The target was a DUF2251 domain-containing protein.

Target sequence: MIGETVRFTASDGKCAIVIEDDGRVGYAYLLDSRGEICGDVWLYNRCPAPDVPEWHDPSGAPFANPLAYVQCCTEFRFPNSSADIDIDWACEDGACLARIFMKKKLVAVLKNGAKPGWALLAKKDGPLAKSLK

Starting nanobody binder, numbered sequentially along its chain: DVQLVESGGGSVQAGGSLRLSCAASGRTSNIVITAWFRQAPGKEREFVVAIKLSVGYASYADSVKGRFTISVDNAKDTVYLQMNSLKPEDTAVYYCAAKRLDAALNKFLYYWGLGTQVTVSS

This is the structural model for those sequences.
């Protein structure tokens, strides 16, 4: 996963999930049938959670979630490869919904028009992710 | 592809204000982050502010927090930097940067403007 961007396409081709892991943070993006981003969510920090962003490099995005928003003491395990990731697709009111599982644990939910989505590791609702409860 | 054009730079006395614009053109769909950087003569380029466009979450460098405000006009594909209470130390070339998902390539691409000069006199 580290340094990779991986894509998962629904069997009907109407939506996709793109997961970006740059070795510092993991993010997911929900794409509609036109390839347009219609939802996103922070998944995890691999780096220590910052108090302020570390934008020392022009390519330093995506942003890490700040410490106040990150859940500790969870049994989350980072994915090693795309083989650790499973997507459960659904349709809700004609809109794509994706549930992301990593090593068989529900990690995130994305829904068309929900920016941000919901993440297991979000301690509370914030601008990068809502709490998954 | 994507072009970023900064404008609104100029000269102002300390304590004054300026508003910078960053207009994006070309393939502007799926821009996820827009940021401002600055570079003073003889110094390294430094981070000023970045915004995650989907939710408007902004993070500022400590040196500008409370004085600078980033905002977005999605209809014009334009991001603004309102700079208040300007100091001589804010003198620099200000660069706009953007991160975009190219869905066909399944890759994130990064774009830079050519910059706009801001000069603050004491």
């Amino acid at each position: 996963m580290i340094g990779e961007t991986v894509r998962f396409t629904a069997s009907d081709g109407k939506c996709a999930i793109v997961i970006e892991d740059d070795g510092r943070v993991g993010y997911a993006y929900l794409l509609d049938s036109r390839g347009e981003i219609c939802g996103d969510v922070w998944l995890y920090n691999r780096c220590p959670a910052p108090d302020v962003p570390e934008w020392h490099d022009p390519s330093g995005a995506p942003f890490a979630n700040p410490l106040a928003y990150v859940q500790c003491c969870t049994e989350f395990r980072f994915p090693n490869s795309s083989a650790d990731i499973d997507i459960d697709w659904a349709c809700e009111d004609g809109a794509c919904l994706a549930r992301i599982f990593m090593k068989k644990k529900l990690v995130a939910v994305l829904k068309n028009g929900a920016k941000p989505g919901w993440a297991l590791l979000a301690k509370k609702d914030g601008p990068l992710a809502k709490s998954l409860k | 592809d994507v072009q970023l054009v900064e404008s609104g730079g100029g000269s102002v006395q300390a304590g004054g204000s300026l508003r910078l614009s960053c207009a994006a053109s070309g393939r502007t769909s799926n821009i996820v982050i827009t940021a401002w950087f600055r570079q003073a003569p003889g110094k390294e380029r430094e981070f000023v502010v970045a915004i995650k466009l989907s939710v408007g979450y902004a993070s500022y460098a400590d040196s500008v927090k409370g004085r600078f405000t980033i905002s977005v006009d999605n209809a014009k594909d334009t991001v603004y930097l309102q700079m208040n209470s300007l100091k001589p130390e804010d003198t620099a070339v200000y660069y706009c940067a953007a991160k975009r998902l190219d869905a066909a390539l399944n890759k994130f691409l990064y774009y830079w403007g050519l910059g706009t000069q801001v000069t603050v006199s004491s």

All structures and binding effects described here were predicted by computation, and none was measured.

## Candidate 1

Asn106Ser + Tyr110Lys changed two residues in the binder's CDR3 loop. Asn106 had hydrogen-bonded to the backbone of target Thr5, and Tyr110 had rested against target Ser59. Predicted affinity was far lower, so the starting design remained the parent sequence. The candidate could not be placed reliably on the target. Serine may have been too short to reach the backbone, although the new lysine could also have been responsible.

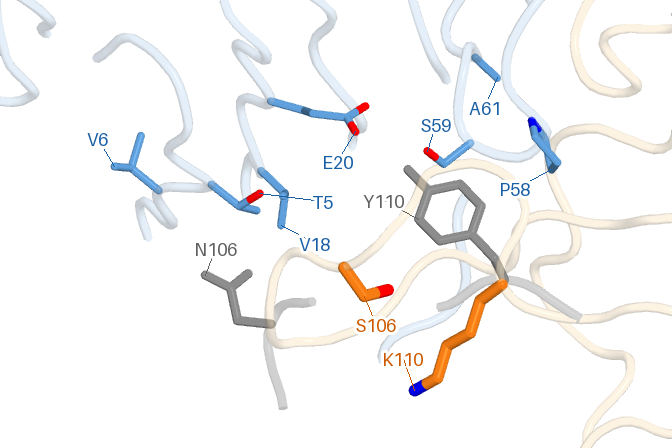
Asn106Ser + Tyr110Lys overlaid on the parent's pose near target Thr5, Pro58 and Ser59, with old side chains gray, new ones orange and target residues blue. Each close-up shows one of several predicted models, with close polar atoms joined by dashes; the text counts only contacts that most of the models share.

## Candidate 2

In Ser29Arg + Ser59Tyr, both original serines had only grazed the target, Ser29 of CDR1 at Glu36 and Ser59 of CDR2 at Pro53 and Trp55. The pair was predicted to impair binding and was dropped. Arg29 hydrogen-bonded to the backbone of target Arg34, and Tyr59 met target Trp55 and His56, but contacts with target Ala61, Pro127 and Leu128 disappeared elsewhere. The larger side chains may have shifted the binder.

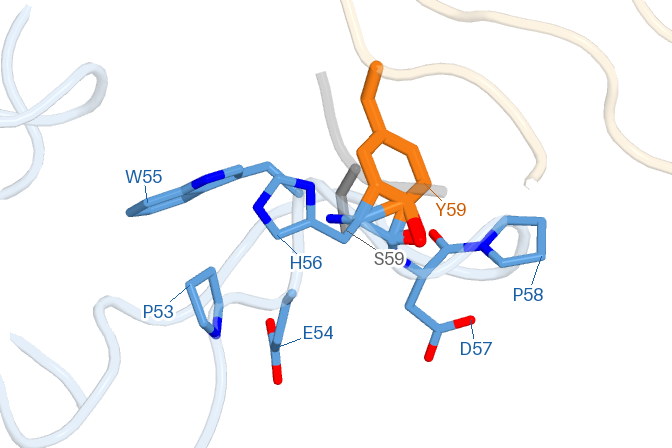
Ser59Tyr beside target Pro53, Trp55 and His56.

## Candidate 3

Ser29Asn + Lys99Met altered the same peripheral CDR1 serine and a CDR3 lysine, which had formed a salt bridge with target Glu20 and a hydrogen bond to the backbone of target Ala61. This candidate was predicted to bind much more weakly than the parent sequence. No dependable arrangement of the complex emerged. Methionine has roughly lysine's length but lacks its charged amine, making the loss of those polar bonds a plausible cause.

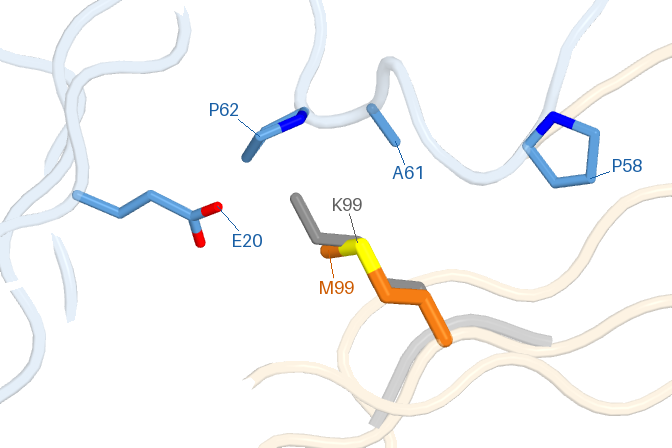
Lys99Met near target Glu20 and Ala61.

## Candidate 4

Ser54Thr + Phe108Met paired mutations in CDR2 and CDR3. Ser54 had hydrogen-bonded to target Asp40 and touched target Lys115, while Phe108 had lain against target Glu20 and Tyr29. Predicted affinity was much higher, and the candidate became the parent sequence.

Thr54 kept the hydrogen bond and now also packed against Asp40, and Met108 retained both of phenylalanine's partners. Elsewhere, binder Ile33, Ala35 and Phe37 gained contacts with target Pro62, Trp55 and His56, respectively, while binder Val55 left target Pro127 and binder Lys99 left target Ala61. Threonine's extra methyl group and methionine's flexibility may have allowed a closer fit, but neither mutation could be credited alone.

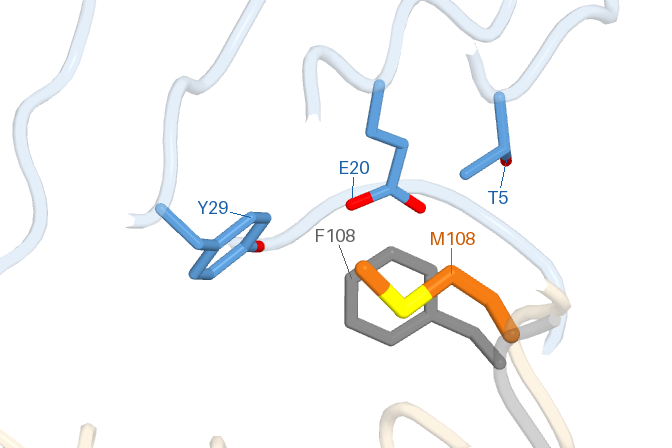
Phe108Met among target Thr5, Glu20 and Tyr29.

## Candidate 5

Tyr57Arg + Ser59Glu introduced two charges into CDR2. Both original residues had contacted target Pro53 and Phe63; Tyr57 also reached target Pro127, and Ser59 hydrogen-bonded to the Pro53 backbone. The mutations were predicted to be very harmful and were not kept. With no trustworthy placement, the new contacts were unknown, but charged groups probably suited this patch of nonpolar rings poorly.

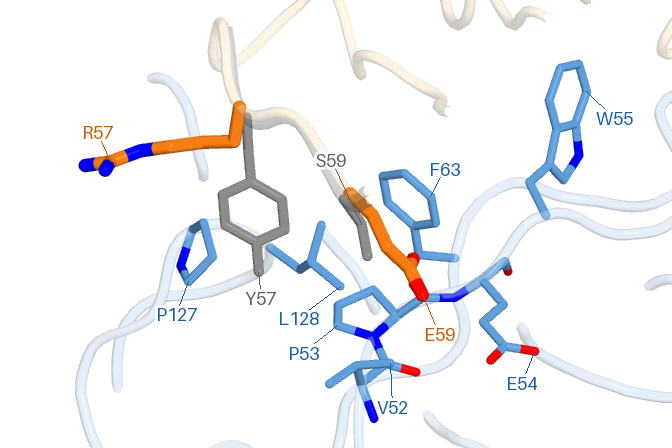
Tyr57Arg + Ser59Glu overlaid on the parent's pose, with target Pro53, Phe63 and Pro127.

## Candidate 6

Asn30Tyr + Thr34Ile lay within CDR1. Asn30 had hydrogen-bonded to the backbone of target Gly35 and Ile37, whereas Thr34 had scarcely reached target Trp55. Predicted affinity fell far below that of the parent sequence. Tyr30 kept the bond to Gly35 and leaned on target Glu36 but lost Ile37, and Ile34 made no lasting contact. Binder Phe37, Ala97 and Ala103 also lost packing. A compact amide may bridge this stretch of backbone in a way that a bulky ring cannot.

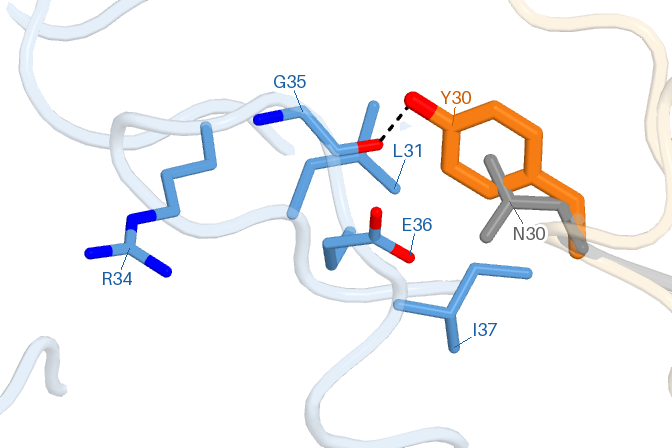
Asn30Tyr alongside target Gly35, Glu36 and Ile37.

## Candidate 7

Leu101Ile + Tyr110Phe modified CDR3, where Leu101 had nestled among target Val18, Leu31 and Ile37, and Tyr110 had touched target Pro58 and Ser59. Although chemically conservative, the pair was predicted to impair binding severely and was discarded. The modelled complex was too uncertain to explain the result. Isoleucine branches closer to the backbone than leucine and might have fitted badly, but an effect of removing the tyrosine hydroxyl could not be excluded.

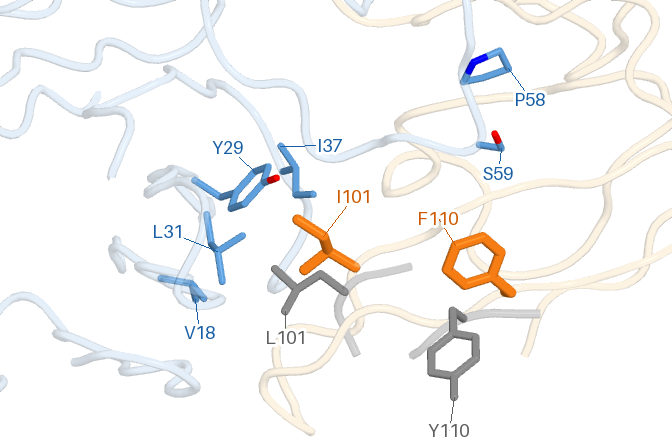
Leu101Ile + Tyr110Phe with target Val18, Leu31, Ile37, Pro58 and Ser59.

## Candidate 8

Ala35Glu + Thr54Ser replaced a CDR1 alanine that sat against target Trp55 and reverted the threonine bonded to target Asp40. The candidate was predicted to bind far more weakly, leaving the parent sequence unchanged. Ser54 kept the hydrogen bond and returned to target Lys115. Glu35 only brushed Trp55, and binder Ile33 lost that ring too. Since serine had been workable in the starting design, a larger, charged residue beside the tryptophan seemed the likelier problem, though the reversion may have contributed.

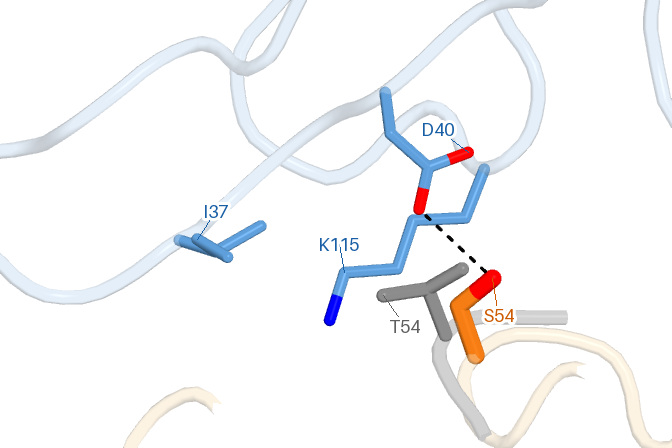
Thr54Ser near target Ile37, Asp40 and Lys115.

## Candidate 9

Lys52Leu + Tyr110Asn involved CDR2 and CDR3. Lys52 had formed a salt bridge with target Asp40 and contacted target Tyr27, Pro62, Phe63 and Leu128; Tyr110 had rested on target Pro58 and Ser59. Together the mutations were predicted to improve binding, and both were carried into the new parent sequence.

Leu52 kept only Pro62 and Phe63, Asn110 preserved the tyrosine's partners, and binder Tyr57 gained target Leu128. The salt bridge was therefore dispensable in this combination. Removing water from a lysine in largely nonpolar surroundings may have cost more than the bridge returned, although the gain could also have come from Asn110.

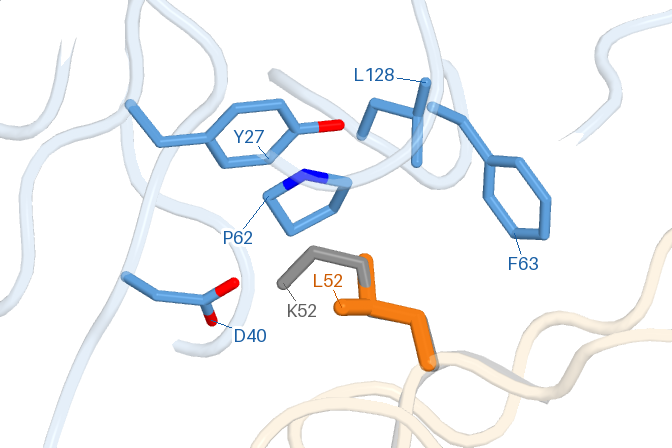
Lys52Leu among target Tyr27, Asp40, Pro62, Phe63 and Leu128.

## Candidate 10

Ala98Val + Leu101Met changed a CDR3 alanine at the fringe of target Trp55 and the leucine lying against target Val18, Leu31 and Ile37. The pair was predicted to be harmless but offered no clear gain, so the parent sequence was retained. Val98 had no persistent target contact, while Met101 kept the leucine's partners and added target Tyr29. A flexible hydrophobic chain apparently filled this site about as well as leucine.

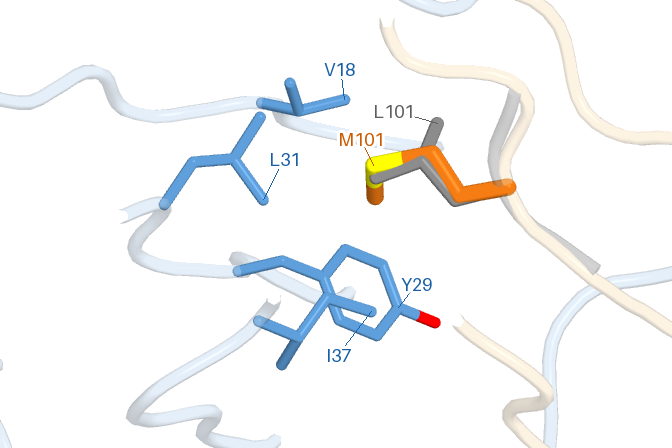
Leu101Met with target Val18, Tyr29, Leu31 and Ile37.

## Candidate 11

In Ser29Thr + Tyr57Glu, the serine had lightly touched target Glu36, and the tyrosine had spanned target Pro53, Phe63, Pro127 and Leu128. Predicted affinity was lower, and neither mutation was adopted. Thr29 remained marginal, while Glu57 lost Leu128 but kept the other partners. Binder Phe47 and Asn110 also parted from target Glu54 and Pro58, respectively. A carboxylate was probably a poor substitute for an aromatic ring on this nonpolar surface.

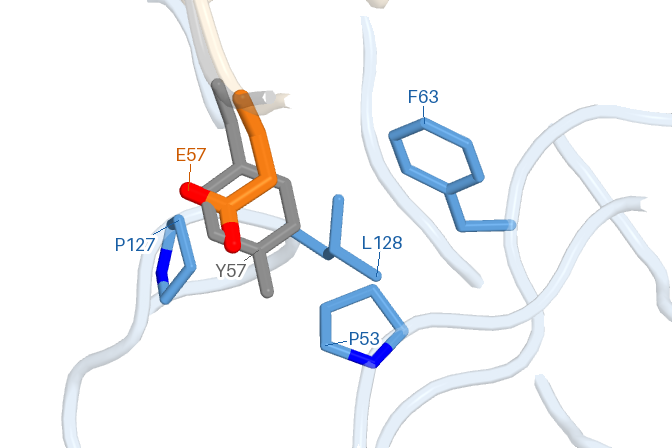
Tyr57Glu facing target Pro53, Phe63, Pro127 and Leu128.

## Candidate 12

Tyr57Asn + Ser59Tyr exchanged the same tyrosine along with the nearby serine that bonded to the backbone of target Pro53. This candidate was predicted to bind much more weakly and was set aside. Asn57 reached only target Pro127, and Tyr59 lay against target Pro53 and Phe63 without the hydrogen bond. A ring at binder position 59 seemingly could not make up for losing both that bond and the ring at position 57.

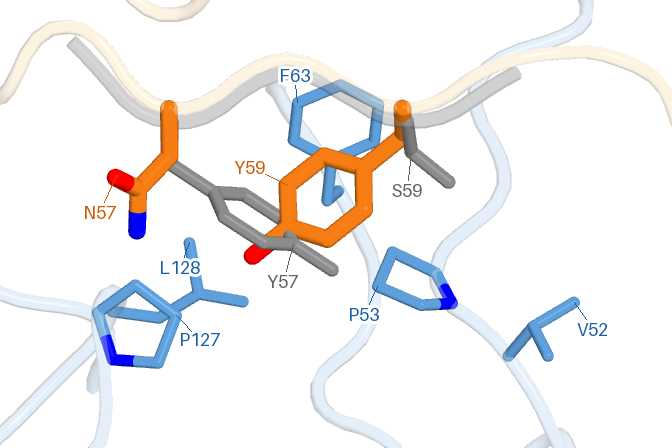
Tyr57Asn + Ser59Tyr near target Pro53, Phe63 and Pro127.

## Candidate 13

Asn30Leu + Tyr57Leu substituted the asparagine bonded to target Gly35 and Ile37 and the tyrosine covering target Pro53, Phe63, Pro127 and Leu128. Relative to the parent sequence, the pair was predicted to be strongly harmful. Leu30 touched target Glu36 and Ile37 but made neither backbone bond. Leu57 kept all the tyrosine's partners, although binder Ile33, Phe37 and Phe47 lost packing. As in candidate 6, disrupted hydrogen bonding at position 30 was a likely contributor.

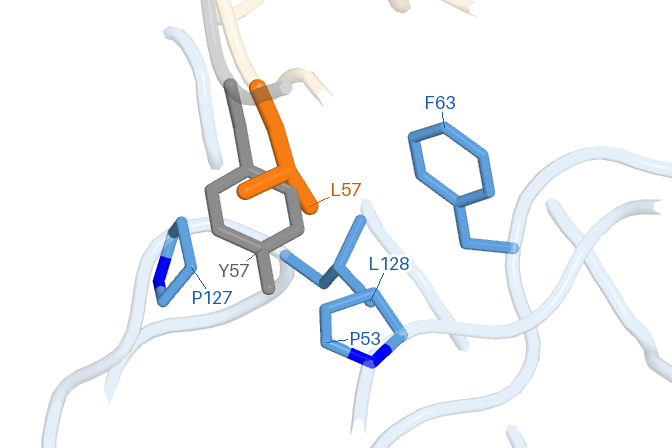
Tyr57Leu beside target Pro53, Phe63, Pro127 and Leu128.

## Candidate 14

Val32Ala + Thr54Lys affected a CDR1 valine resting on target Tyr29 and the CDR2 threonine bonded to target Asp40. Predicted affinity was much lower, and the parent sequence stood. Ala32 hardly reached Tyr29, and Lys54 lay against target Ile37 instead of pairing with Asp40. Alanine was probably too small to maintain the packing, and lysine too long to replace a short hydroxyl side chain despite its complementary charge.

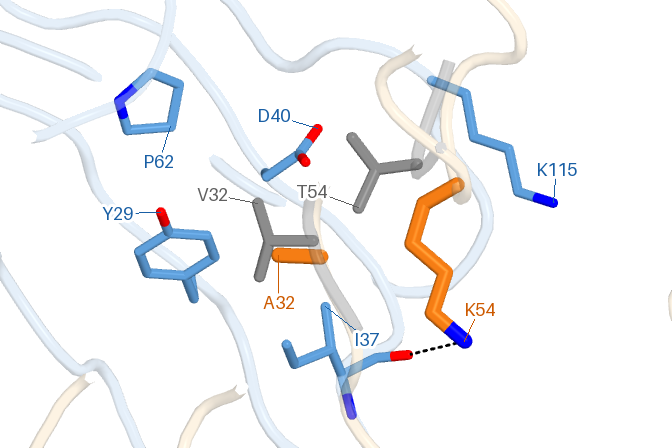
Val32Ala + Thr54Lys with target Tyr29, Ile37 and Asp40.

## Candidate 15

Ile33Trp + Leu52Val resized two hydrophobic binder residues that shared target Pro62 and Phe63, with Ile33 also touching target Trp55. The combination was predicted to impair binding greatly and was rejected. No reliable binding geometry was obtained. Tryptophan may have crowded the target loop, or valine may have fallen short of it.

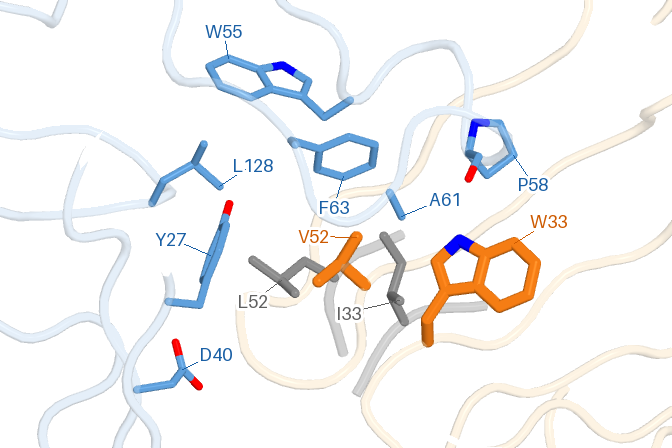
Ile33Trp + Leu52Val near target Trp55, Ala61 and Phe63.

## Candidate 16

Ile33Thr + Leu101Glu changed the isoleucine contacting target Trp55, Pro62 and Phe63 and the leucine contacting target Val18, Leu31 and Ile37. The candidate was predicted to bind far more weakly than the parent sequence. Thr33 kept only Trp55. Glu101 traded its hydrophobic partners for a salt bridge with target Arg7, which lost its contacts with binder Ala103 and Asn106. The new charge pair apparently could not repay the packing lost at both sites.

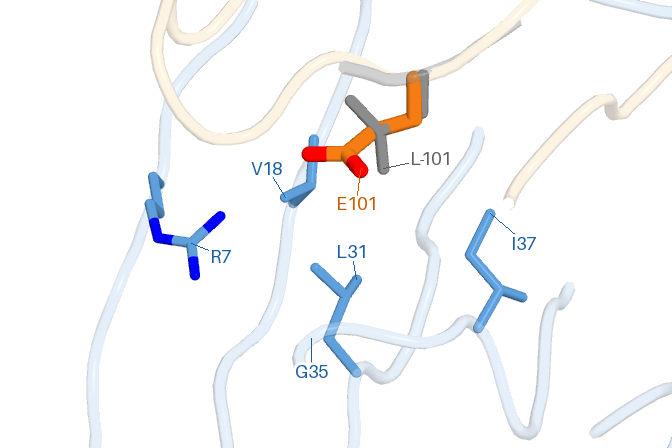
Leu101Glu among target Arg7, Val18, Leu31 and Ile37.

## Candidate 17

Ile33Val + Lys99Glu shortened the same isoleucine and reversed the charge of Lys99, which had paired with target Glu20, touched target Trp55 and bonded to the backbone of target Gly60. Predicted affinity was far lower, and the mutations were not retained. The binder's position could not be established. Repulsion between Glu99 and target Glu20 was a reasonable explanation, consistent with candidate 3, though the smaller valine may have added to the loss.

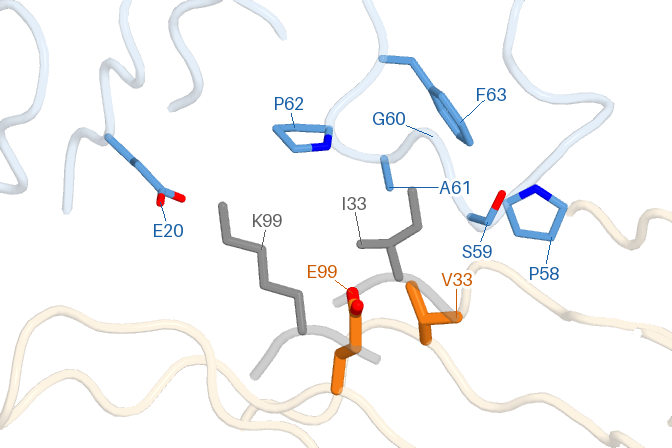
Ile33Val + Lys99Glu near target Glu20, Gly60, Pro62 and Phe63.

## The resulting design and the target's preferences

Candidate 9 was the best design overall. It carried Lys52Leu + Ser54Thr + Phe108Met + Tyr110Asn and was predicted to bind much more tightly than the starting nanobody, with a confidently modelled interface.

Final sequence: DVQLVESGGGSVQAGGSLRLSCAASGRTSNIVITAWFRQAPGKEREFVVAILLTVGYASYADSVKGRFTISVDNAKDTVYLQMNSLKPEDTAVYYCAAKRLDAALNKMLNYWGLGTQVTVSS

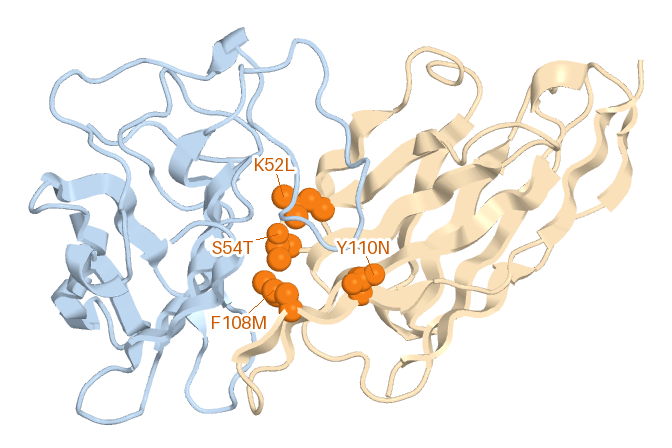
The whole final complex, with the target pale blue, the binder pale orange and the side chains that differ from the start as orange spheres.

Because mutations came in pairs, preferences at single positions remained inferences. The predictions favored closely fitted, mostly nonpolar binder residues around the target loop from Pro53 to Phe63: isoleucine at 33, a small alanine at 35, leucine at 52 and an aromatic tyrosine at 57, supported by framework Phe37, Phe47 and Trp112. Against the target's strands, they favored leucine or methionine at binder position 101, with binder Val32 and Met108 on target Tyr29. Binder position 110 did not require a ring.

The favored polar anchors were binder Lys99 opposite target Glu20, the short hydroxyl side chain of binder Thr54 at target Asp40, and binder Asn30, Ser59 and Asn106 bonded to the target backbone. The predictions argued against removing these anchors, placing charges at binder positions 35, 57 or 101, or markedly resizing the residues at 32 and 33.